The starting design is a 63-residue minibinder set against RNA 2',3'-cyclic phosphodiesterase.

Target: MRLFVALDLDEAARNCAMAAMTMLAERGVGGRLEAREKLHVTLAFLGSVSDDRLADVTKSLHEAAAKCRPFSLDLDSFGAFPNERRPRVLWIGPSQPSAGFDECAVQVQNAYSALGWLLDRKAHPHVTICRLKGSAAVVLPPLAHTAKVEMTGLTLYRSVPAGQTTRYIALQRAPFS

Starting design: MGFDFSPDFLKELKELAKNYGSDEIDEFAVAGLDILYKYTKDDEQIDHFLLNAGEIYKAVVNQ

Modelled complex:
């Protein structure tokens, strides 16, 4: 099964992301806009995980969460991967570093590296809102509507095929200390 | 490198990487993504590739 670890959004943050997608559409930015129910902040991509490893993966989720504290994450700017000149993914996220996110990302990386996952230590907090294919450069405006999200736990998701895209199934929630 | 890239994808990506220097990671990432779409529709795997393109580049050129 394909698994990832994420931080969930609240309704205000989802509304913020939807408004950002409207701004992109009004500016003629082409691409596939993200579905409201799929909006999240990824902490770790685990990839294909055999069923017999699920218990260990779930235990590590709870161990990481127990070492994290609740924190706020700002959604106050647009971004692009890999960059604005040849973007493939447009996102919203914090304009400033988030100590709470960085500390949480370290705990997730430590817990899953003990199981043999090689995770990126420089996790970048972002909410993907649009996926582009072969686009030209974009000019990303200031974000008109911002949000502050309280992060209170980790969720283990399974990514399953759904026609031309995927849908997400929450397998486990692990609250922060 | 990550558990989720197929050997066939990594073989194509290693050949692609020969056309890029370490100062061209963003260009490598864009070209590599066009290859990756032949192997997956998983949005999280696509984002993982883009976020980690520099580390993936180093892994395939240093094998």
């Amino acid at each position: 099964m394909r698994l990832f670890v994420a931080l969930d959004l609240d309704e205000a943050a989802r509304n913020c992301a939807m408004a950002a997608m409207t701004m992109l559409a009004e500016r003629g930015v082409g691409g596939r806009l993200e579905a409201r129910e799929k909006l999240h902040v990824t902490l770790a991509f685990l990839g294909s995980v055999s069923d017999d490893r699920l218990a260990d993966v779930t235990k590590s989720l709870h161990e990481a969460a127990a070492k994290c504290r609740p924190f706020s994450l700002d959604l106050d700017s647009f971004g692009a991967f890999p960059n604005e000149r040849r973007p493939r993914v447009l996102w919203i996220g914090p304009s400033q570093p988030s100590a709470g996110f960085d500390e949480c990302a370290v705990q997730v990386q430590n817990a899953y590296s003990a199981l043999g996952w090689l995770l990126d230590r420089k996790a970048h907090p972002h909410v993907t809102i649009c996926r582009l294919k072969g686009s030209a450069a974009v000019v990303l405006p200031p974000l008109a509507h911002t949000a502050k999200v309280e992060m209170t736990g980790l969720t283990l998701y399974r990514s399953v095929p759904a026609g031309q895209t995927t849908r997400y199934i929450a397998l486990q929630r692990a609250p922060f200390s | 490198m990550g558990f989720d890239f197929s050997p066939d994808f990594l073989k194509e990506l290693k050949e692609l990487a020969k056309n890029y220097g370490s100062d061209e990671i963003d260009e490598f990432a864009v070209a590599g993504l066009d290859i990756l779409y032949k192997y997956t529709k998983d949005d999280e795997q696509i984002d993982h590739f883009l976020l980690n393109a520099g580390e993936i580049y180093k892994a395939v050129v240093n094998q």

The binder's third helix makes most of the contacts. Its acidic Asp43 and Asp47 pair with the target's Arg131, and its Glu44 lies among the target's Phe4, His40, Thr42, Phe45 and Tyr168. Binder loop residues Asp4 and Asp42 pair with target Arg2, while the second helix rests against the target's Pro82 to Arg88 stretch. All structures and binding outcomes here come from computation, not measurement. Each round starts from the baseline, the best design so far.

True or false: D34N weakens predicted binding. True. In the binder's second helix, Asp34 and Asn34 both only graze target Arg88, so direct contacts explain little. Losing a negative charge near an arginine may matter.

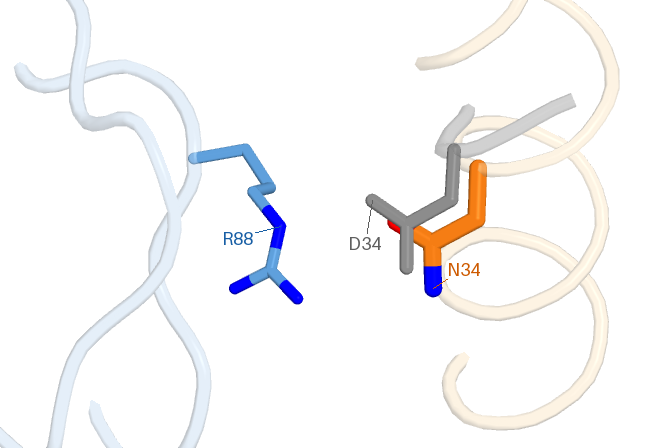
D34N beside target Arg88, with the old side chain gray, the new one orange and target residues blue. The close-ups each come from a single predicted structure, whose polar contacts are dashed; a bond that most other predictions lack is treated as absent in the text.

Is D43E an upgrade? No, a predicted sidegrade. The longer acid keeps its salt bridge to target Lys38, but trades those to Arg32 and Arg131 for hydrogen bonds to Thr165 and Thr166. The exchange seems to balance out.

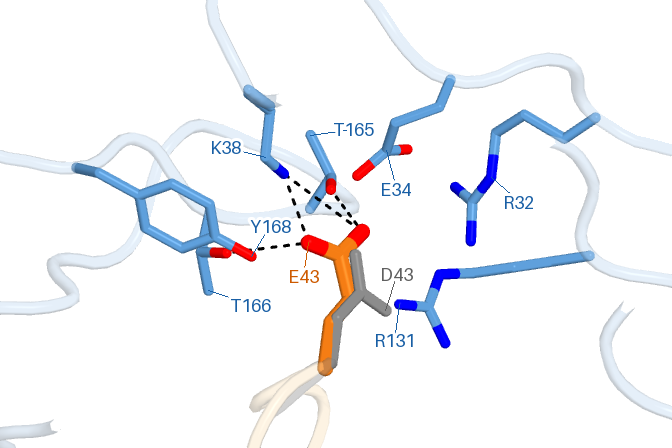
D43E among target Arg32, Lys38, Arg131, Thr165 and Thr166.

Does the D43H, N52D variant improve binding? No, it is a large predicted regression, and the pose shifts. His43 still touches target Arg131, but the aspartate's salt bridges are gone. Binder residue 52, also in the third helix, leaves target Asp120, perhaps repelled by like charge. Either substitution could be responsible.

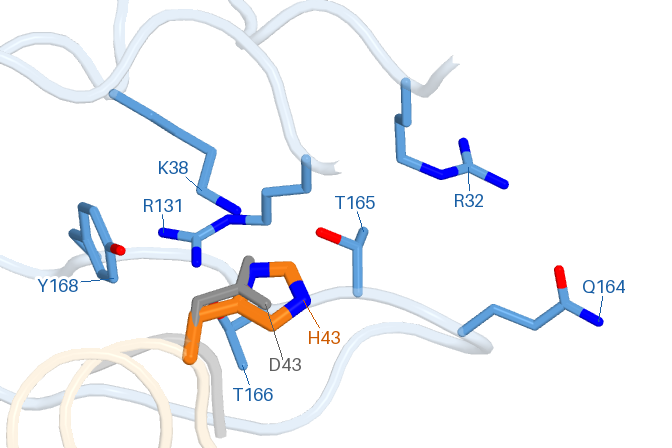
D43H near target Arg32, Lys38 and Arg131.

Suppose someone swaps in D47E and L50R. Would that help? No, it is a steep predicted downgrade, with no reliable pose. In the baseline, Asp47 pairs with target Arg131 and Leu50 lies against target Val89. An arginine may suit that nonpolar spot poorly, but this round cannot separate the substitutions.

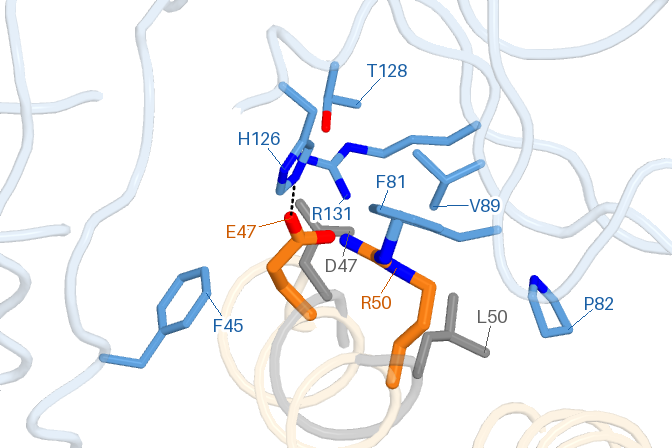
D47E and L50R near target Phe81, Val89 and Arg131.

True or false: E44Q makes a weaker binder. False; predicted binding barely shifts. Glutamine keeps the packing against target Phe4, Phe45 and Tyr168 and the hydrogen bonds to His40, Thr42 and Tyr168. Shape and hydrogen bonding appear to matter more here than charge.

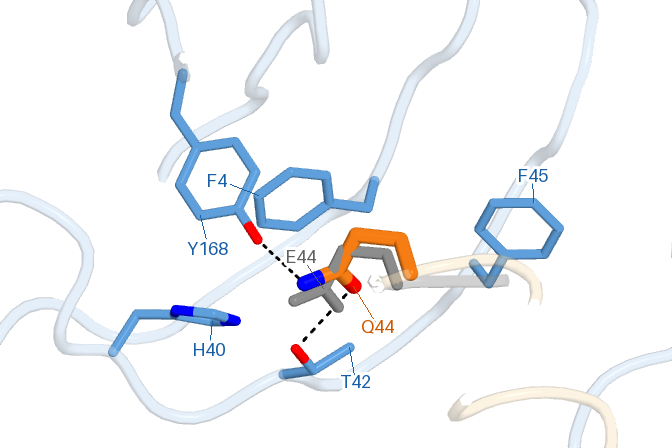
E44Q among target Phe4, His40, Thr42, Phe45 and Tyr168.

Is L50Y an upgrade? No, a large predicted downgrade. Tyrosine keeps leucine's contact with target Val89 and adds Phe81, so lost contacts are not the explanation. The ring may be too bulky, and binder Glu55 also ends up near the like-charged target Asp120.

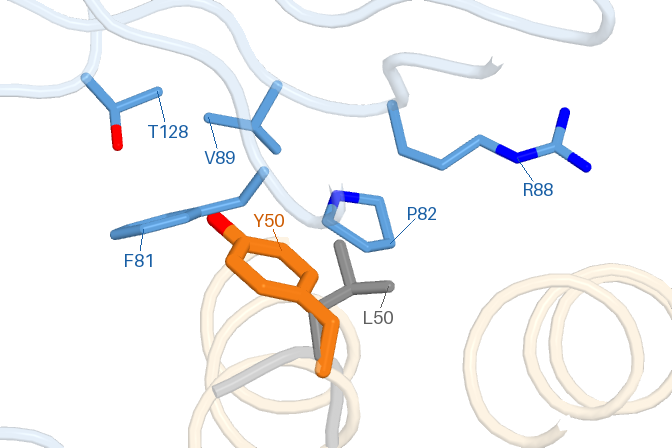
L50Y near target Phe81 and Val89.

Does the D43E, Q45L variant improve binding? No, it is a predicted regression. Glu43 keeps the aspartate's salt bridges this time. Leu45, in the third helix, still lies on target Phe45 but cannot hydrogen bond to Arg2 as glutamine does. Between them, binder Glu44 switches its hydrogen bonds from target His40 and Thr42 to Ser159 and Thr166, which may contribute.

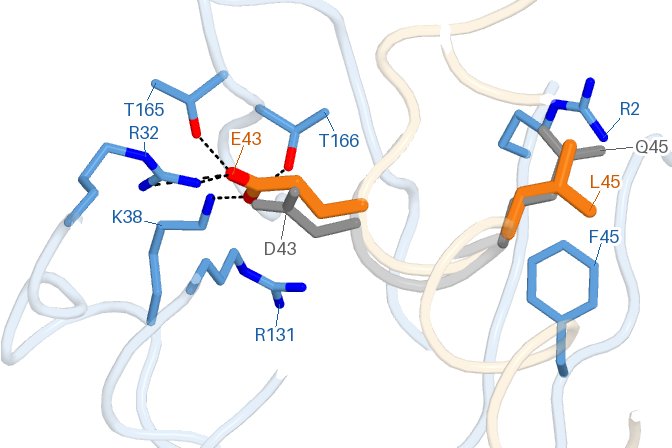
D43E and Q45L near target Arg2, Arg32, Lys38, Phe45 and Arg131.

Suppose D34I and D47M go in together. Would that be an upgrade? No, predicted binding falls sharply, and no pose is trustworthy. Two acids become nonpolar, one near target Arg88 and the other paired with Arg131. Losing that salt bridge is a plausible cause, though it is not tested alone.

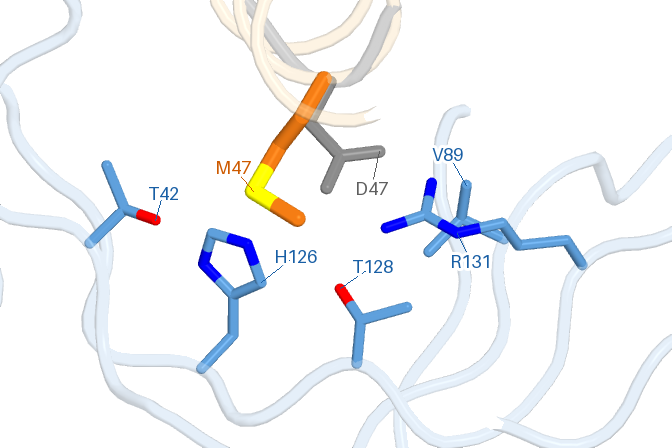
D47M, laid onto the earlier design's pose, near target His126, Thr128 and Arg131.

True or false: D4Q with D43E weakens binding. False; the prediction hardly moves. Gln4 gives up the salt bridge to target Arg2 and hydrogen bonds to Ser48, but bonds to the backbone of target Phe45, while binder Phe3 forms a backbone bond with Ser48. Glu43 trades its Arg131 salt bridge for bonds to target Thr165 and Thr166. The replacements apparently compensate.

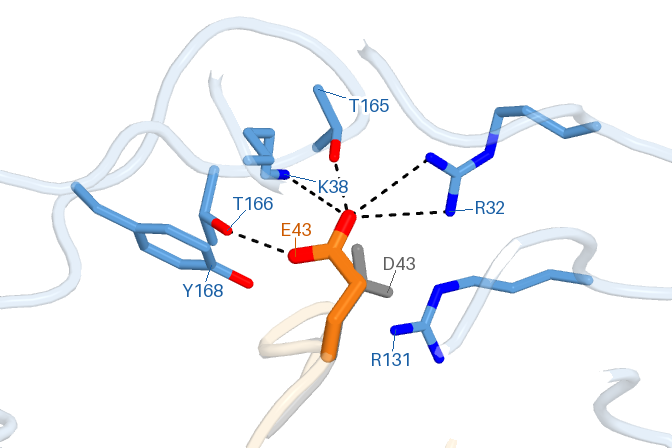
D43E near target Arg32, Lys38, Arg131, Thr165 and Thr166.

Is Q45L alone an upgrade? No, another predicted sidegrade. Leucine stays on target Phe45 and loses the Arg2 hydrogen bond, and binder Glu44 again lets go of target His40 and Thr42. Those losses evidently need not be costly. D43E and Q45L are each tolerated, yet do worse together.

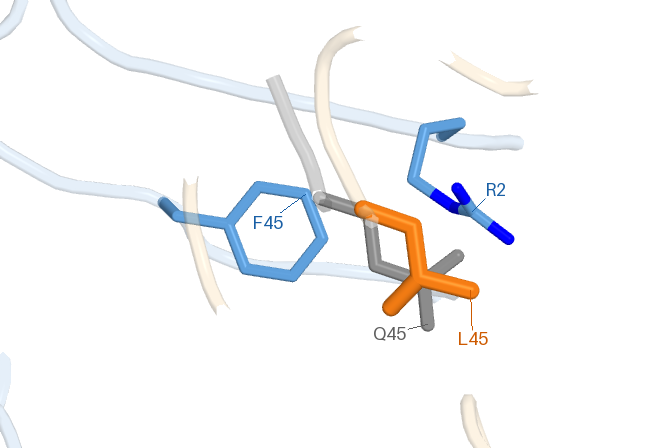
Q45L beside target Arg2 and Phe45.

Does the S22E, Q45E variant improve binding? Yes, it is a predicted improvement and becomes the baseline. Glu45 turns the hydrogen bond with target Arg2 into a salt bridge and stays on target Phe45, although binder Asp4 loses its own bridge to Arg2. Binder loop residue 22 has no lasting target contact before or after. The new charge pair is the likelier cause, but neither substitution is isolated.

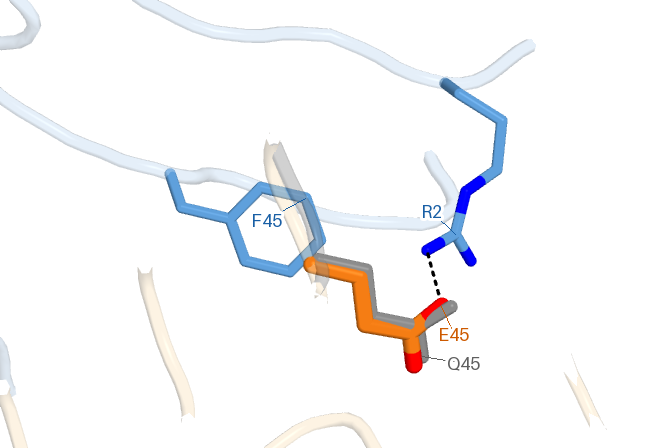
Q45E beside target Arg2 and Phe45.

Suppose someone swaps in D42E. Would binding benefit? No, it is a large predicted downgrade. Asp42, in the loop before the third helix, forms a salt bridge with target Arg2. Glu42 merely rests against that arginine and hydrogen bonds to target Ser159. The extra carbon seems to misplace the charge in this variant.

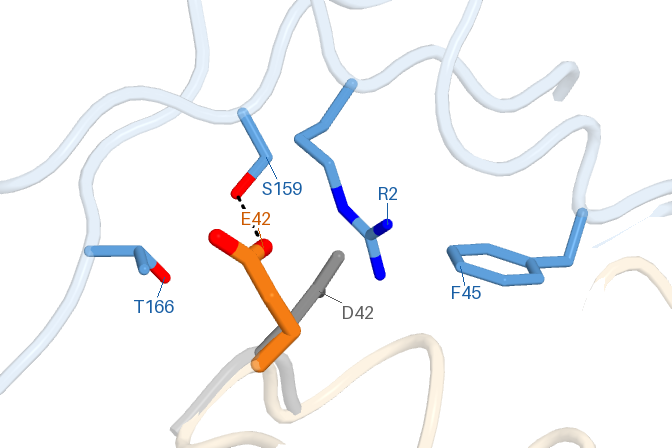
D42E near target Arg2 and Ser159.

True or false: E44D makes a weaker binder. True, and the predicted loss is large. Aspartate keeps the contacts with target Phe4, His40, Thr42 and Phe45 but no longer reaches Tyr168. Since glutamine is tolerated, side-chain length looks more important than charge.

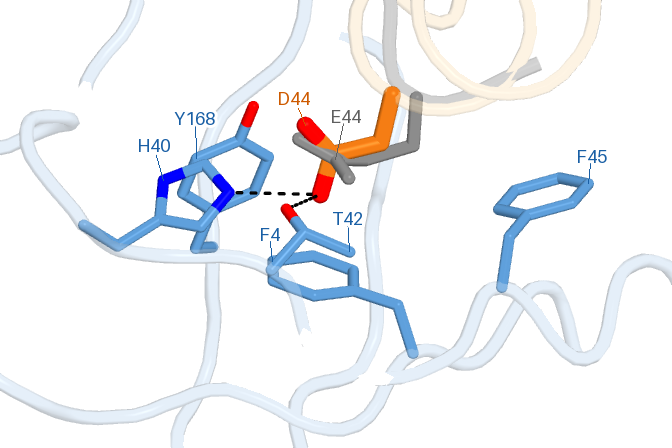
E44D among target Phe4, His40, Thr42, Phe45 and Tyr168.

Is L33I with D42E an upgrade? No, a predicted sidegrade. Ile33, in the second helix, rests on target Arg88 as leucine does, and binder Val30 joins it. Here Glu42 keeps the salt bridge to target Arg2, which may explain why this pair avoids the cost of D42E alone. The contacts do not show how L33I allows that.

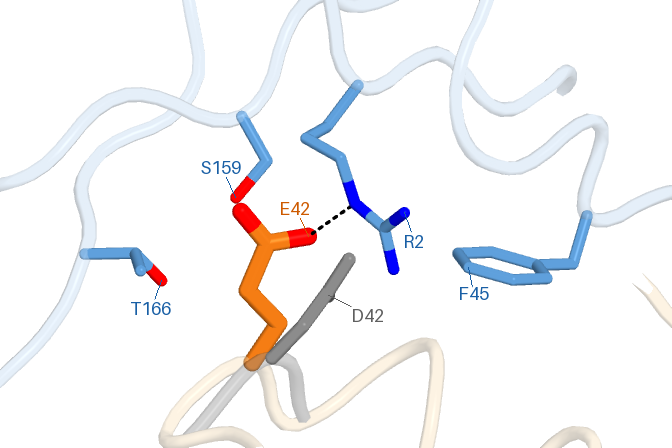
D42E near target Arg2, Phe45, Ser159 and Thr166.

Does the D43K variant improve binding? No, it is a severe predicted regression. Lys43 makes no lasting target contact, and the binder adopts a different pose. A positive charge is probably repelled by target Arg32, Lys38 and Arg131, the aspartate's former partners.

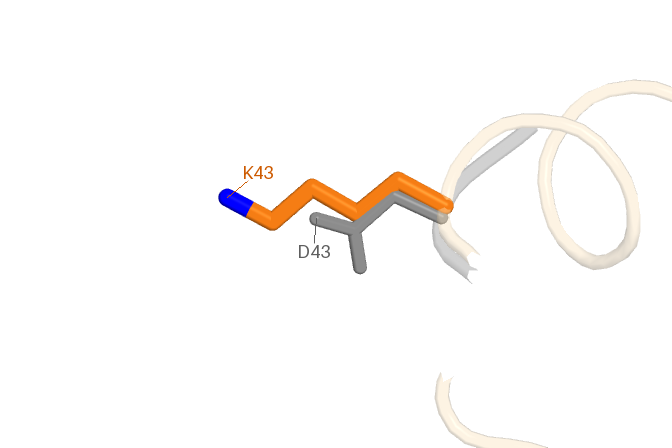
D43K, with the old binder laid onto the new pose and no target residue close enough to draw.

Suppose D47E goes in by itself. Would that be an upgrade? Yes, a predicted upgrade, and it becomes the baseline. Glu47 keeps the salt bridge to target Arg131 and the hydrogen bond to Thr128, adds a bond to His126, and packs against Val89 and Thr128. Its reach seems to outweigh binder Asp43 losing its bridge to target Lys38. This points to L50R as the trouble in the earlier pairing, though the baseline has since changed.

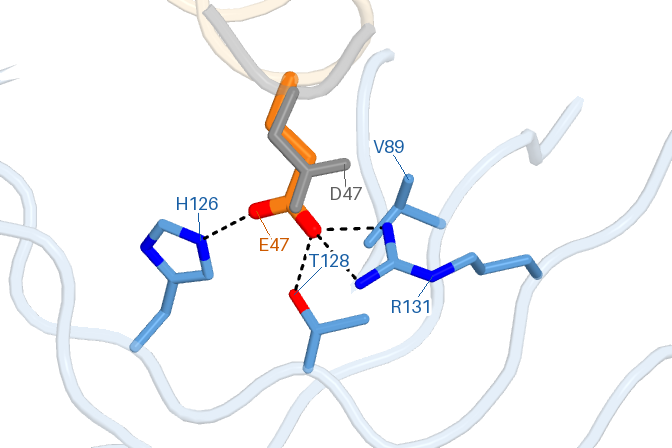
D47E among target Val89, His126, Thr128 and Arg131.

True or false: E45Q with L50F weakens binding. True, by a wide predicted margin. Gln45 reduces the salt bridge with target Arg2 to a hydrogen bond. Phe50 adds target Pro82 and Arg88 to leucine's contacts with Phe81 and Val89. The result echoes L50Y and suggests crowding, but the lost charge may share the blame.

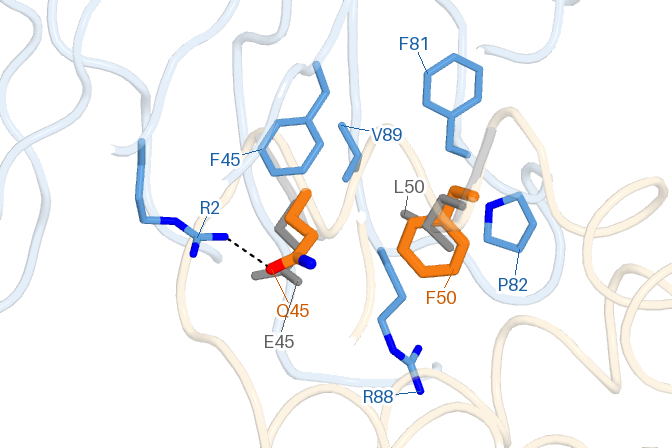
L50F and E45Q near target Arg2, Phe45, Phe81, Pro82, Arg88 and Val89.

Is G21K with L33H an upgrade? Yes, a predicted upgrade, and both are kept. Binder loop residue 21 has no lasting target contact either way, and His33 rests on target Arg88 as leucine does. Binder Leu50 now also touches Arg88, and Glu47 shifts its packing from target Thr128 to His126. These small changes do not clearly explain the gain or assign it to either substitution.

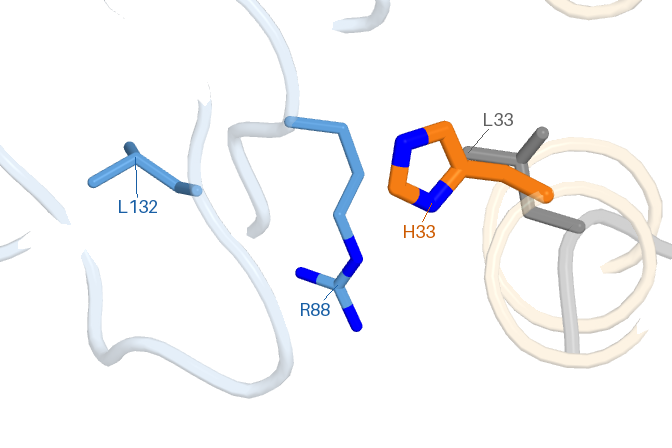
L33H near target Arg88 and Leu132.

The best design overall carries G21K, S22E, L33H, Q45E and D47E. It is predicted to bind far better than the start, with a confidently modelled interface.

Final design: MGFDFSPDFLKELKELAKNYKEDEIDEFAVAGHDILYKYTKDDEEIEHFLLNAGEIYKAVVNQ

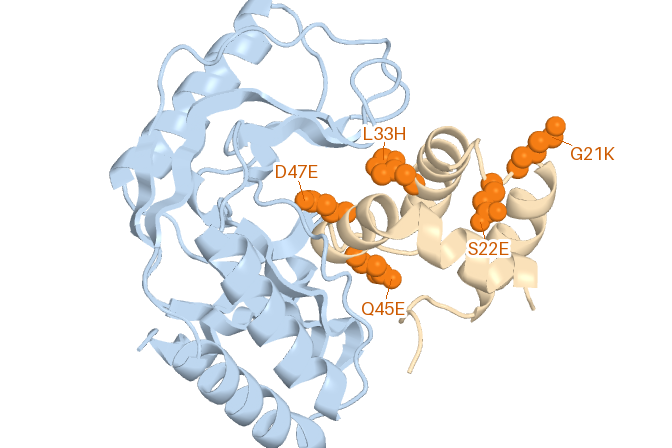
The final complex, with the target pale blue, the binder pale orange and side chains that differ from the start as orange spheres.

For this target, the predictions favor acids of the right length facing its basic residues. That means Asp or Glu at binder position 43, by target Arg32 and Arg131, and Glu at 47, reaching His126, Thr128 and Arg131. Target Arg2 is best served by Asp at binder position 42 and probably Glu at 45. Binder position 44 needs the length of Glu or Gln where it meets target Phe4 and Phe45.

Around target Val89 and Arg88, the predictions favor Leu at binder position 50 and Asp at 34, while 33 accepts Leu, Ile or His in the combinations tried. They argue against a positive charge at 43, a shorter side chain at 44, and aromatic rings or arginine at 50. Extra contacts alone are no assurance of better predicted binding, and substitutions tolerated separately need checking together.